# Editing a nanobody against a C_GCAxxG_C_C family protein

The target is a C_GCAxxG_C_C family protein from Bacillota.

Target sequence: MTRMEETEALRARTDVHYNCCQSVLVPFADLCGLDKETAFKLGANFGSGMRHGSTCGAVTGALMVLGLAGKGADEATALMRRFREKNQVLDCANLLRLAKERGEERKCHCDRMVYEAVELLEELLGGE

Starting nanobody, numbered sequentially rather than by an antibody scheme: EVQLVESGGGLVQAGGSLRLSCVASGILFRRTWMAWYRQPPGNERDWVATIFLKTTYYADSVKGRFTVSRDNAKNTLYLQMNSLEPEDTATYYCWDTKNNIWGQGTLVTVSS

In silico complex, binder last:
């Protein structure tokens, strides 16, 4: 099962909710030296932009993966830049406003943010 | 370069059905976030449906009537539209989010 397939499975679950941060972090837990339960707990308060509409949980989850994988400022900056190039902004509140303007359902939008962050991680990590 | 070509639009009576196709060329898209949008005459473009891997999403206005699917071997995205209503009249576009590429659109007209 690829990391992207695992991410899709987490986002499709109806029995346990995985927020955007958990949905990025948990599929990469092994790379990060974490078990999945610890990764789940670590990301628990970063959904909905740290429960406050700030930086998108998918972005913060990706930054956690990069840090634990030994990547530094160059990779973090590249991830945030490429995400912003596609999505215009980084914060949950403004991302959701733009999605509403397109008529996109919140769940669909948030899942896309997660998948884009996972894709960026795979590209920046070089398939590790 | 990825190109997207929509087809299958046309004139249909209310209550009818159409199947739209979007053929991608230049790259395999089986792991690509693909979406259908529509632009009613004189209005903004609205999201209709999205497919990624085996997960599908639908706008409330089309749930139960429209079905998005894809055939990865043919690089083709489909939109099956049933129980069409005059408000479904629009130009329908497919969108490849990875490459940020839109098709040229296919017109669907639903007559009352």
């Amino acid at each position: 099962m690829t990391r992207m397939e695992e991410t899709e499975a987490l986002r499709a679950r109806t029995d346990v909710h995985y927020n955007c941060c958990q949905s990025v972090l948990v599929p990469f837990a092994d790379l990060c030296g974490l078990d999945k339960e610890t990764a789940f707990k670590l990301g628990a308060n970063f959904g909905s932009g740290m429960r406050h509409g700030s930086t998108c949980g998918a972005v913060t989850g990706a930054l956690m993966v990069l840090g634990l994988a030994g990547k530094g400022a160059d990779e973090a900056t590249a991830l945030m830049r490429r995400f912003r190039e596609k999505n215009q902004v980084l914060d949950c509140a403004n991302l959701l406003r733009l999605a509403k303007e397109r008529g996109e359902e919140r769940k669909c939008h948030c899942d896309r943010m997660v998948y884009e962050a996972v894709e960026l991680l795979e590209e920046l990590l070089g398939g590790e | 370069e990825v190109q997207l070509v929509e087809s299958g639009g046309g004139l249909v009576q209310a209550g009818g059905s159409l199947r739209l196709s979007c053929v991608a060329s230049g790259i395999l898209f089986r792991r690509t976030w693909m979406a259908w949008y529509r632009q009613p005459p004189g209005n903004e473009r609205d999201w209709v449906a999205t497919i990624f891997l085996k997960t599908t999403y639908y706008a409330d206005s089309v749930k139960g009537r429209f079905t998005v699917s894809r055939d990865n071997a043919k690089n083709t995205l489909y939109l099956q539209m049933n129980s069409l209503e005059p408000e479904d009249t629009a130009t329908y576009y497919c969108w490849d989010t990875k490459n940020n590429i839109w098709g040229q659109g296919t017109l669907v007209t639903v007559s009352s």

Every structure and binding outcome here is computed, and none comes from measurement.

Round 1. The edit F52V shortens a CDR2 side chain that rests against target M4 and Y115. It is predicted to be tolerated, and the starting design remains the incumbent. Valine keeps only Y115, but the binder's W33 shifts its contacts and picks up target M4, which may compensate.

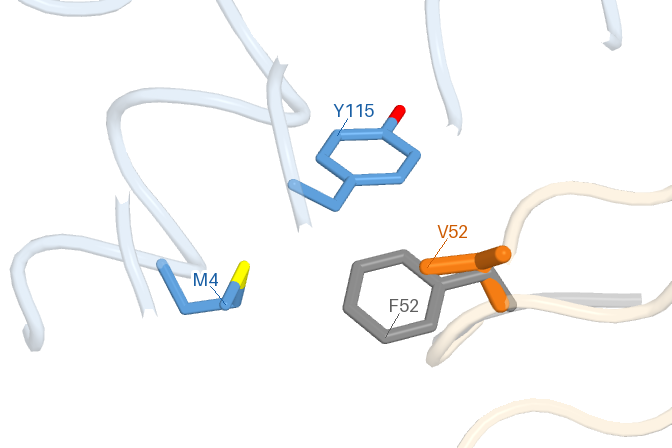
F52V beside target M4 and Y115, with the old side chain gray, the new one orange and target residues blue. These views use one predicted model apiece and draw its polar contacts as dashes; a bond that most other predictions lack is treated as absent in the text.

Round 2. In CDR3, T97D replaces a threonine that only grazes target K86 and R112. The edit is predicted to be advantageous and is carried forward. Aspartate forms a salt bridge with target R112 and a backbone hydrogen bond to K86, while binder W95 also settles against R112. The new charge pair probably outweighs repulsion from the target's nearby E116.

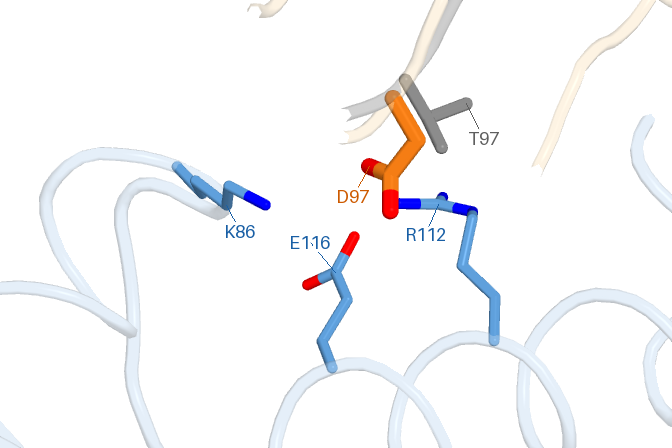
T97D with target K86, R112 and E116.

Round 3. F52H+Y57F alters two CDR2 rings: F52 lies against target Y115, while Y57 touches target C108 and hydrogen-bonds to D111. Predicted to be advantageous, the pair enters the incumbent. Histidine keeps Y115 and adds a hydrogen bond to target E8, which also gains a salt bridge from binder R31. Phenylalanine touches target K107 and C108 but cannot bond to D111. The gains at E8 plausibly cover that loss, although neither edit is tested alone here.

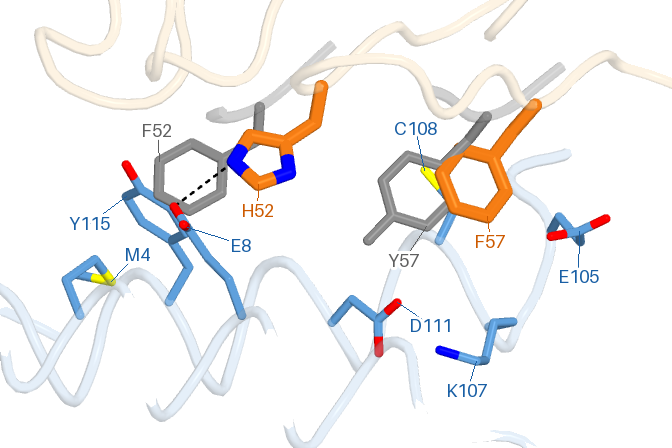
F52H+Y57F with target E8, K107, C108, D111 and Y115.

Round 4. K54R+F57Y changes a CDR2 lysine with no lasting contact and the ring beside target K107 and C108. The combination is predicted to be damaging and is dropped. Arginine pairs with target E8 and tyrosine regains D111, but binder R31 and H52 lose their bonds to E8. Arginine may be competing with them for the same carboxylate.

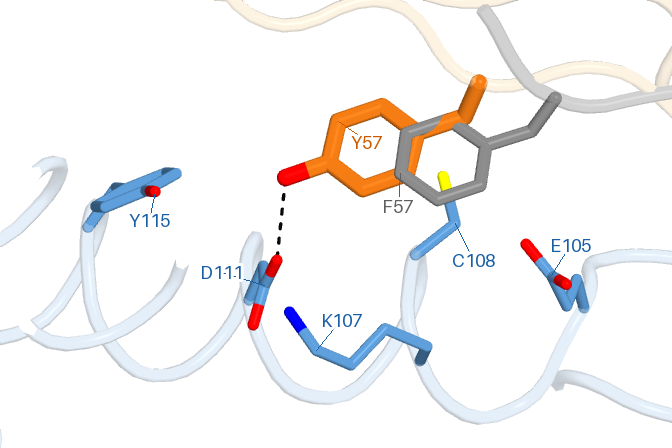
F57Y with target K107, C108 and D111.

Round 5. M34L+L53I+F57Y edits a CDR1 methionine without a stable target partner, a CDR2 leucine that brushes target E8, and the ring on target K107 and C108. The incumbent stays, as this set is predicted to be damaging. Isoleucine meets target M4, E5 and E8, and tyrosine bonds to D111. However, binder R31 loses its bonds to target E8 and Y115, and binder N100 leaves target K86. Those losses, or altered internal packing around position 34, could be responsible.

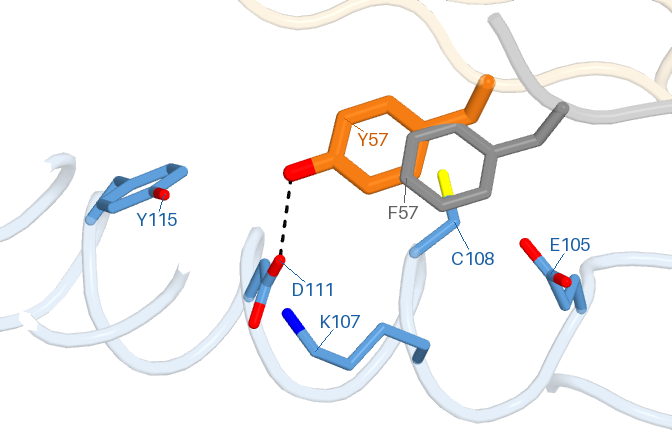
F57Y near target E105, K107, C108, D111 and Y115.

Round 6. W33L+L53I+F57Y repeats the two CDR2 edits and shrinks a CDR1 tryptophan lying across target D111, R112 and Y115. The set is predicted to be advantageous and gives the new incumbent. Leucine retains R112 and Y115, isoleucine contacts target E5 and E8, and tyrosine hydrogen-bonds to both D111 and Y115. Binder K54 and T55 gain backbone hydrogen bonds to E8. A smaller residue 33 may let CDR2 seat better, though this variant also differs from that of round 5 in keeping M34.

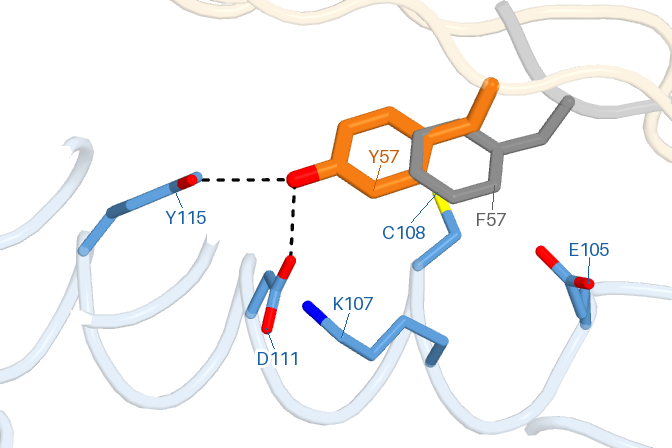
F57Y with target C108, D111 and Y115.

Round 7. Y57V+D97E replaces the tyrosine bonded to target D111 and Y115 and lengthens the aspartate that now forms salt bridges with target K86 and R112. The pair is predicted to be severely damaging and is discarded. No reliable binding arrangement emerges, so contacts cannot explain the result. Either the missing ring or a displaced carboxylate could contribute.

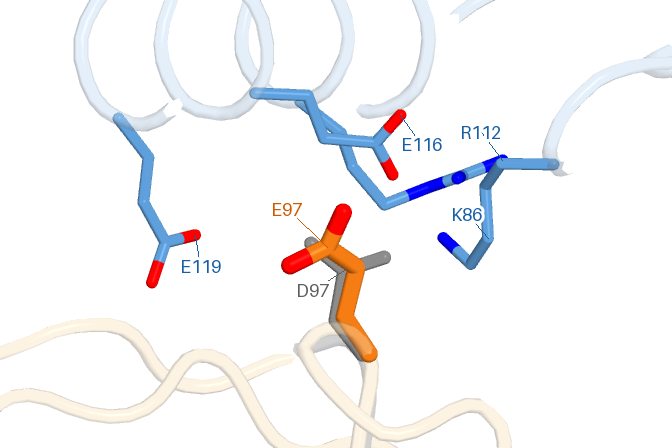
D97E laid onto the incumbent's pose, with target K86, R112, E116 and E119.

Round 8. R31N+Y57D+N100H changes that same tyrosine, a CDR1 arginine skimming target E5, and a CDR3 asparagine resting on target K86. Together they are predicted to be severely damaging, and the incumbent stands. The modelled complex is too uncertain to read. An aspartate beside target D111 might be repelled, but its effect cannot be separated from the others.

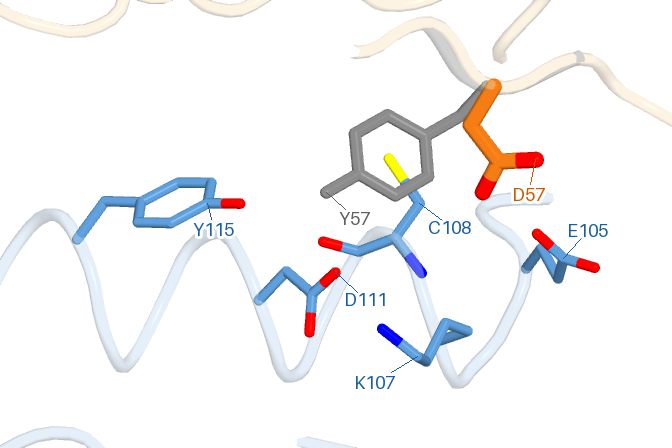
Y57D laid onto the incumbent's pose, with target K107, C108, D111 and Y115.

Round 9. L33W+I53L+D97T restores three starting residues. In the incumbent, L33 touches target R112 and Y115, I53 touches target E5 and E8, and D97 pairs with target K86 and R112. This reversal, predicted to be strongly damaging, is not kept. Tryptophan and leucine make broader contact, yet threonine forms no salt bridges, binder K98 loses target E119, and binder Y57 loses its bond to Y115. Extra packing apparently cannot replace these polar interactions.

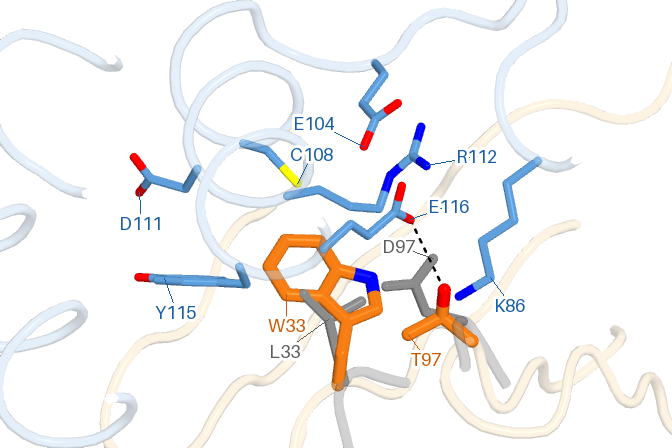
L33W+D97T with target K86, D111, R112, Y115 and E116.

Round 10. H52G+I53L removes the histidine that touches target M4 and Y115 and bonds to E8, and reshapes its neighbour on target E5 and E8. The change is predicted to be strongly damaging and is set aside. Leucine reaches M4, E5 and E8, but glycine hardly meets the target, and binder T55 loses its hydrogen bonds to E8. Glycine probably leaves a gap and loosens the loop.

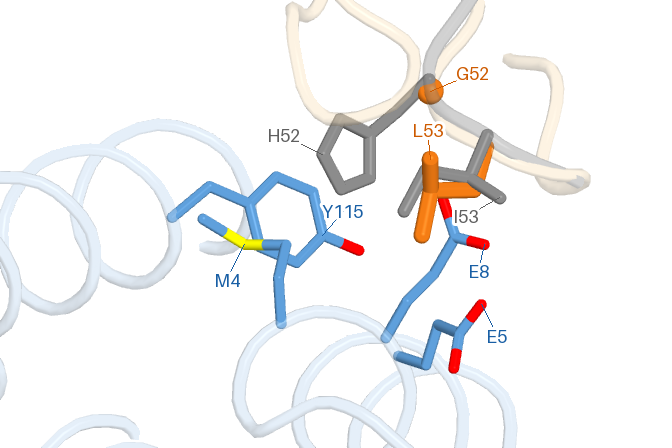
H52G+I53L with target M4, E5, E8 and Y115.

Round 11. Y57K exchanges the tyrosine spanning target K107, C108, D111 and Y115 for a flexible, positive side chain. This lone edit is predicted to be severely damaging, so tyrosine stays. Lysine still touches C108, but lacks the hydrogen bonds to D111 and Y115 and sits near the target's positive K107. Lost ring packing, lost bonds and repulsion probably all count.

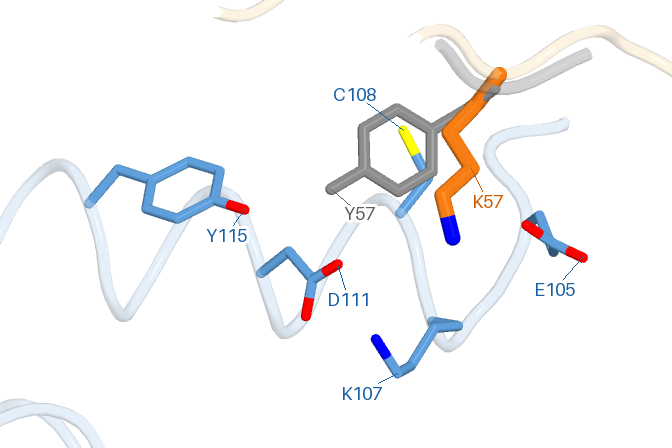
Y57K with target K107, C108, D111 and Y115.

Round 12. T50S takes a methyl group from a CDR2 threonine that leans on target C108. The edit is predicted to be tolerated, with no clear gain, and the incumbent is unchanged. Serine scarcely reaches C108, suggesting that this contact contributes little.

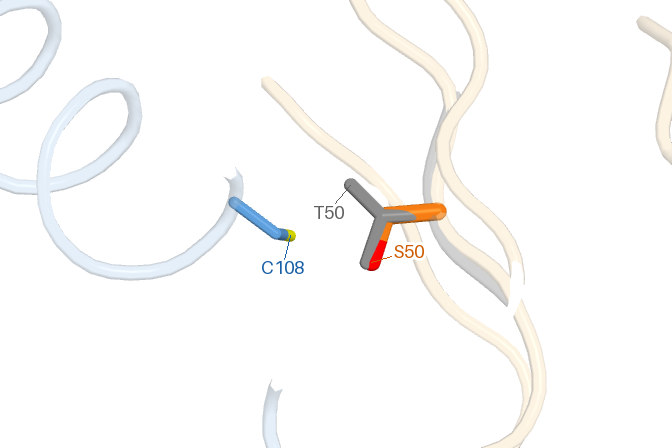
T50S with target C108.

Round 13. T50Y puts a large ring in place of the same threonine beside target C108. It is predicted to be damaging and is not adopted. Tyrosine hydrogen-bonds to target E104 and R112, but binder Y37, W47 and Y57 lose contact with target R102, E105 and K107, respectively. Its bulk seems to displace its neighbours at a cost the new bonds do not repay.

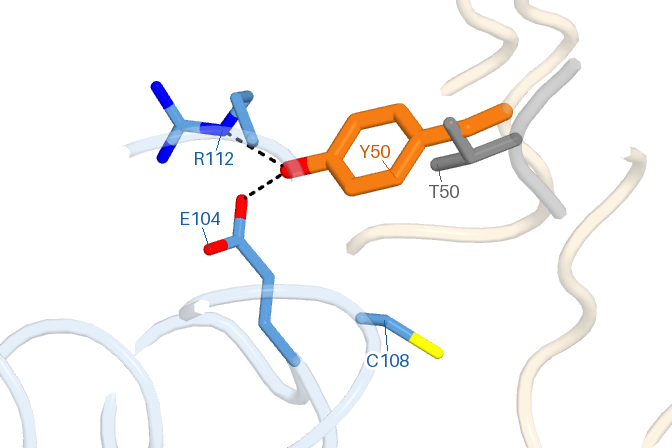
T50Y with target E104, C108 and R112.

Round 14. H52L+I53V replaces the histidine bonded to target E8 and trims the isoleucine on target E5 and E8. With the pair predicted to be damaging, the incumbent holds. Leucine touches target E8 and Y115 but loses M4 and the hydrogen bond, while valine makes only a backbone bond to E8. Both the missing polar group and the thinner packing may matter.

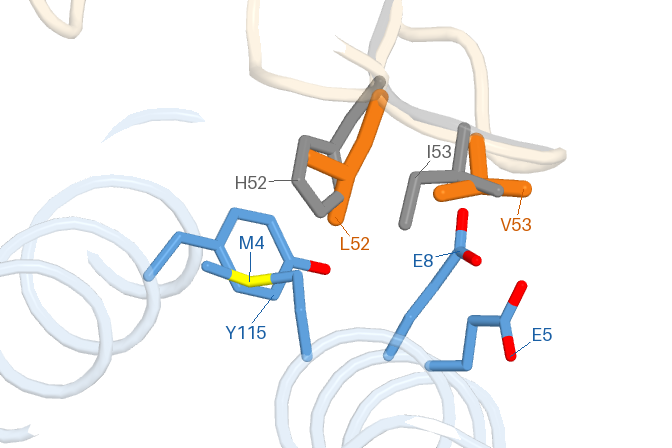
H52L+I53V with target M4, E5, E8 and Y115.

Round 15. R31S+I53T+Y57M alters the arginine grazing target E5, the isoleucine on target E5 and E8, and the tyrosine bonded to target D111 and Y115. The set is predicted to be strongly damaging and is discarded. Serine finds no steady partner, threonine bonds to E8, and methionine keeps only target K107 and C108. The backbone bond from binder W47 also moves from target R102 to G103, suggesting that the combined edits shift the interface.

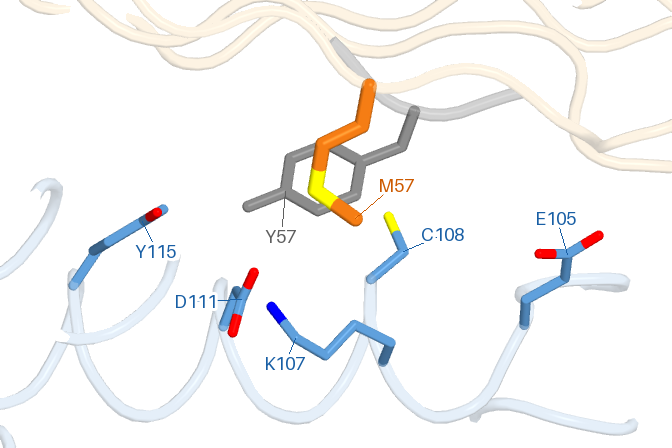
Y57M with target K107, C108, D111 and Y115.

Round 16. H52F returns phenylalanine to the site where histidine touches target M4 and Y115 and bonds to E8. The edit is predicted to be severely damaging, and histidine is retained. No dependable complex is obtained, so the cause is uncertain, though phenylalanine's ring cannot hydrogen-bond to E8. Since the starting design accommodates F52, the need for histidine probably depends on the surrounding edits.

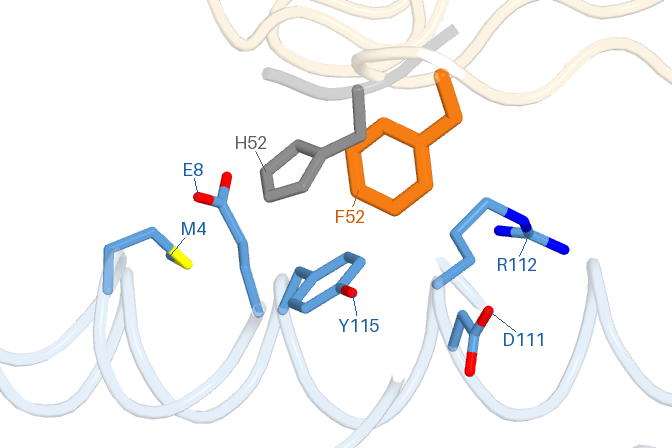
H52F with target M4, E8 and Y115.

The best design is the incumbent from round 6, which carries W33L+F52H+L53I+T97D. It is predicted to be far better than the start, and its interface is modelled with confidence.

Final sequence: EVQLVESGGGLVQAGGSLRLSCVASGILFRRTLMAWYRQPPGNERDWVATIHIKTTYYADSVKGRFTVSRDNAKNTLYLQMNSLEPEDTATYYCWDDKNNIWGQGTLVTVSS

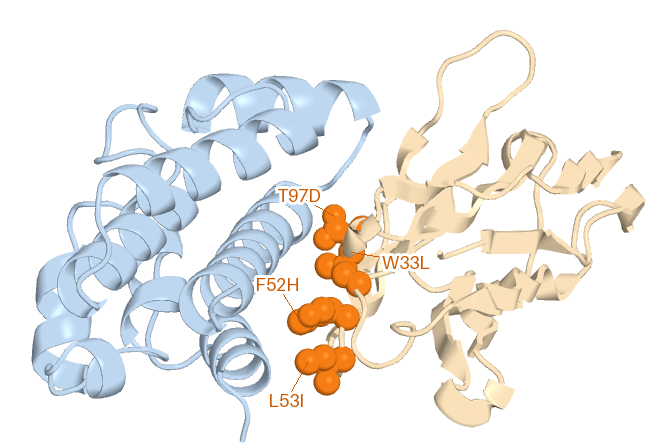
The final complex, with the target pale blue, the binder pale orange and side chains that differ from the start as orange spheres.

Against this target, the predictions favor well-placed polar groups over added bulk. Single edits give the clearest support for three binder residues: aspartate at 97 facing target K86 and R112, histidine at 52 bonding to target E8, and tyrosine rather than lysine at 57, bonding to target D111 and Y115. Phenylalanine at 57 also appears in an improved design, whereas every variant without a ring there fares much worse. Leucine at 33 and isoleucine at 53 are favored only as part of a combination.

The modelled interface also uses binder residues that no round edits: framework Y37 and W47 around target R102, T55 at target E8, W95 on target R112, and K98 paired with target E119 and E123. The predictions favor keeping binder position 50 small, as threonine or serine. They argue against a bulky ring at 50, a charge at 57, and glycine or a nonpolar side chain at 52 once the other edits are in place.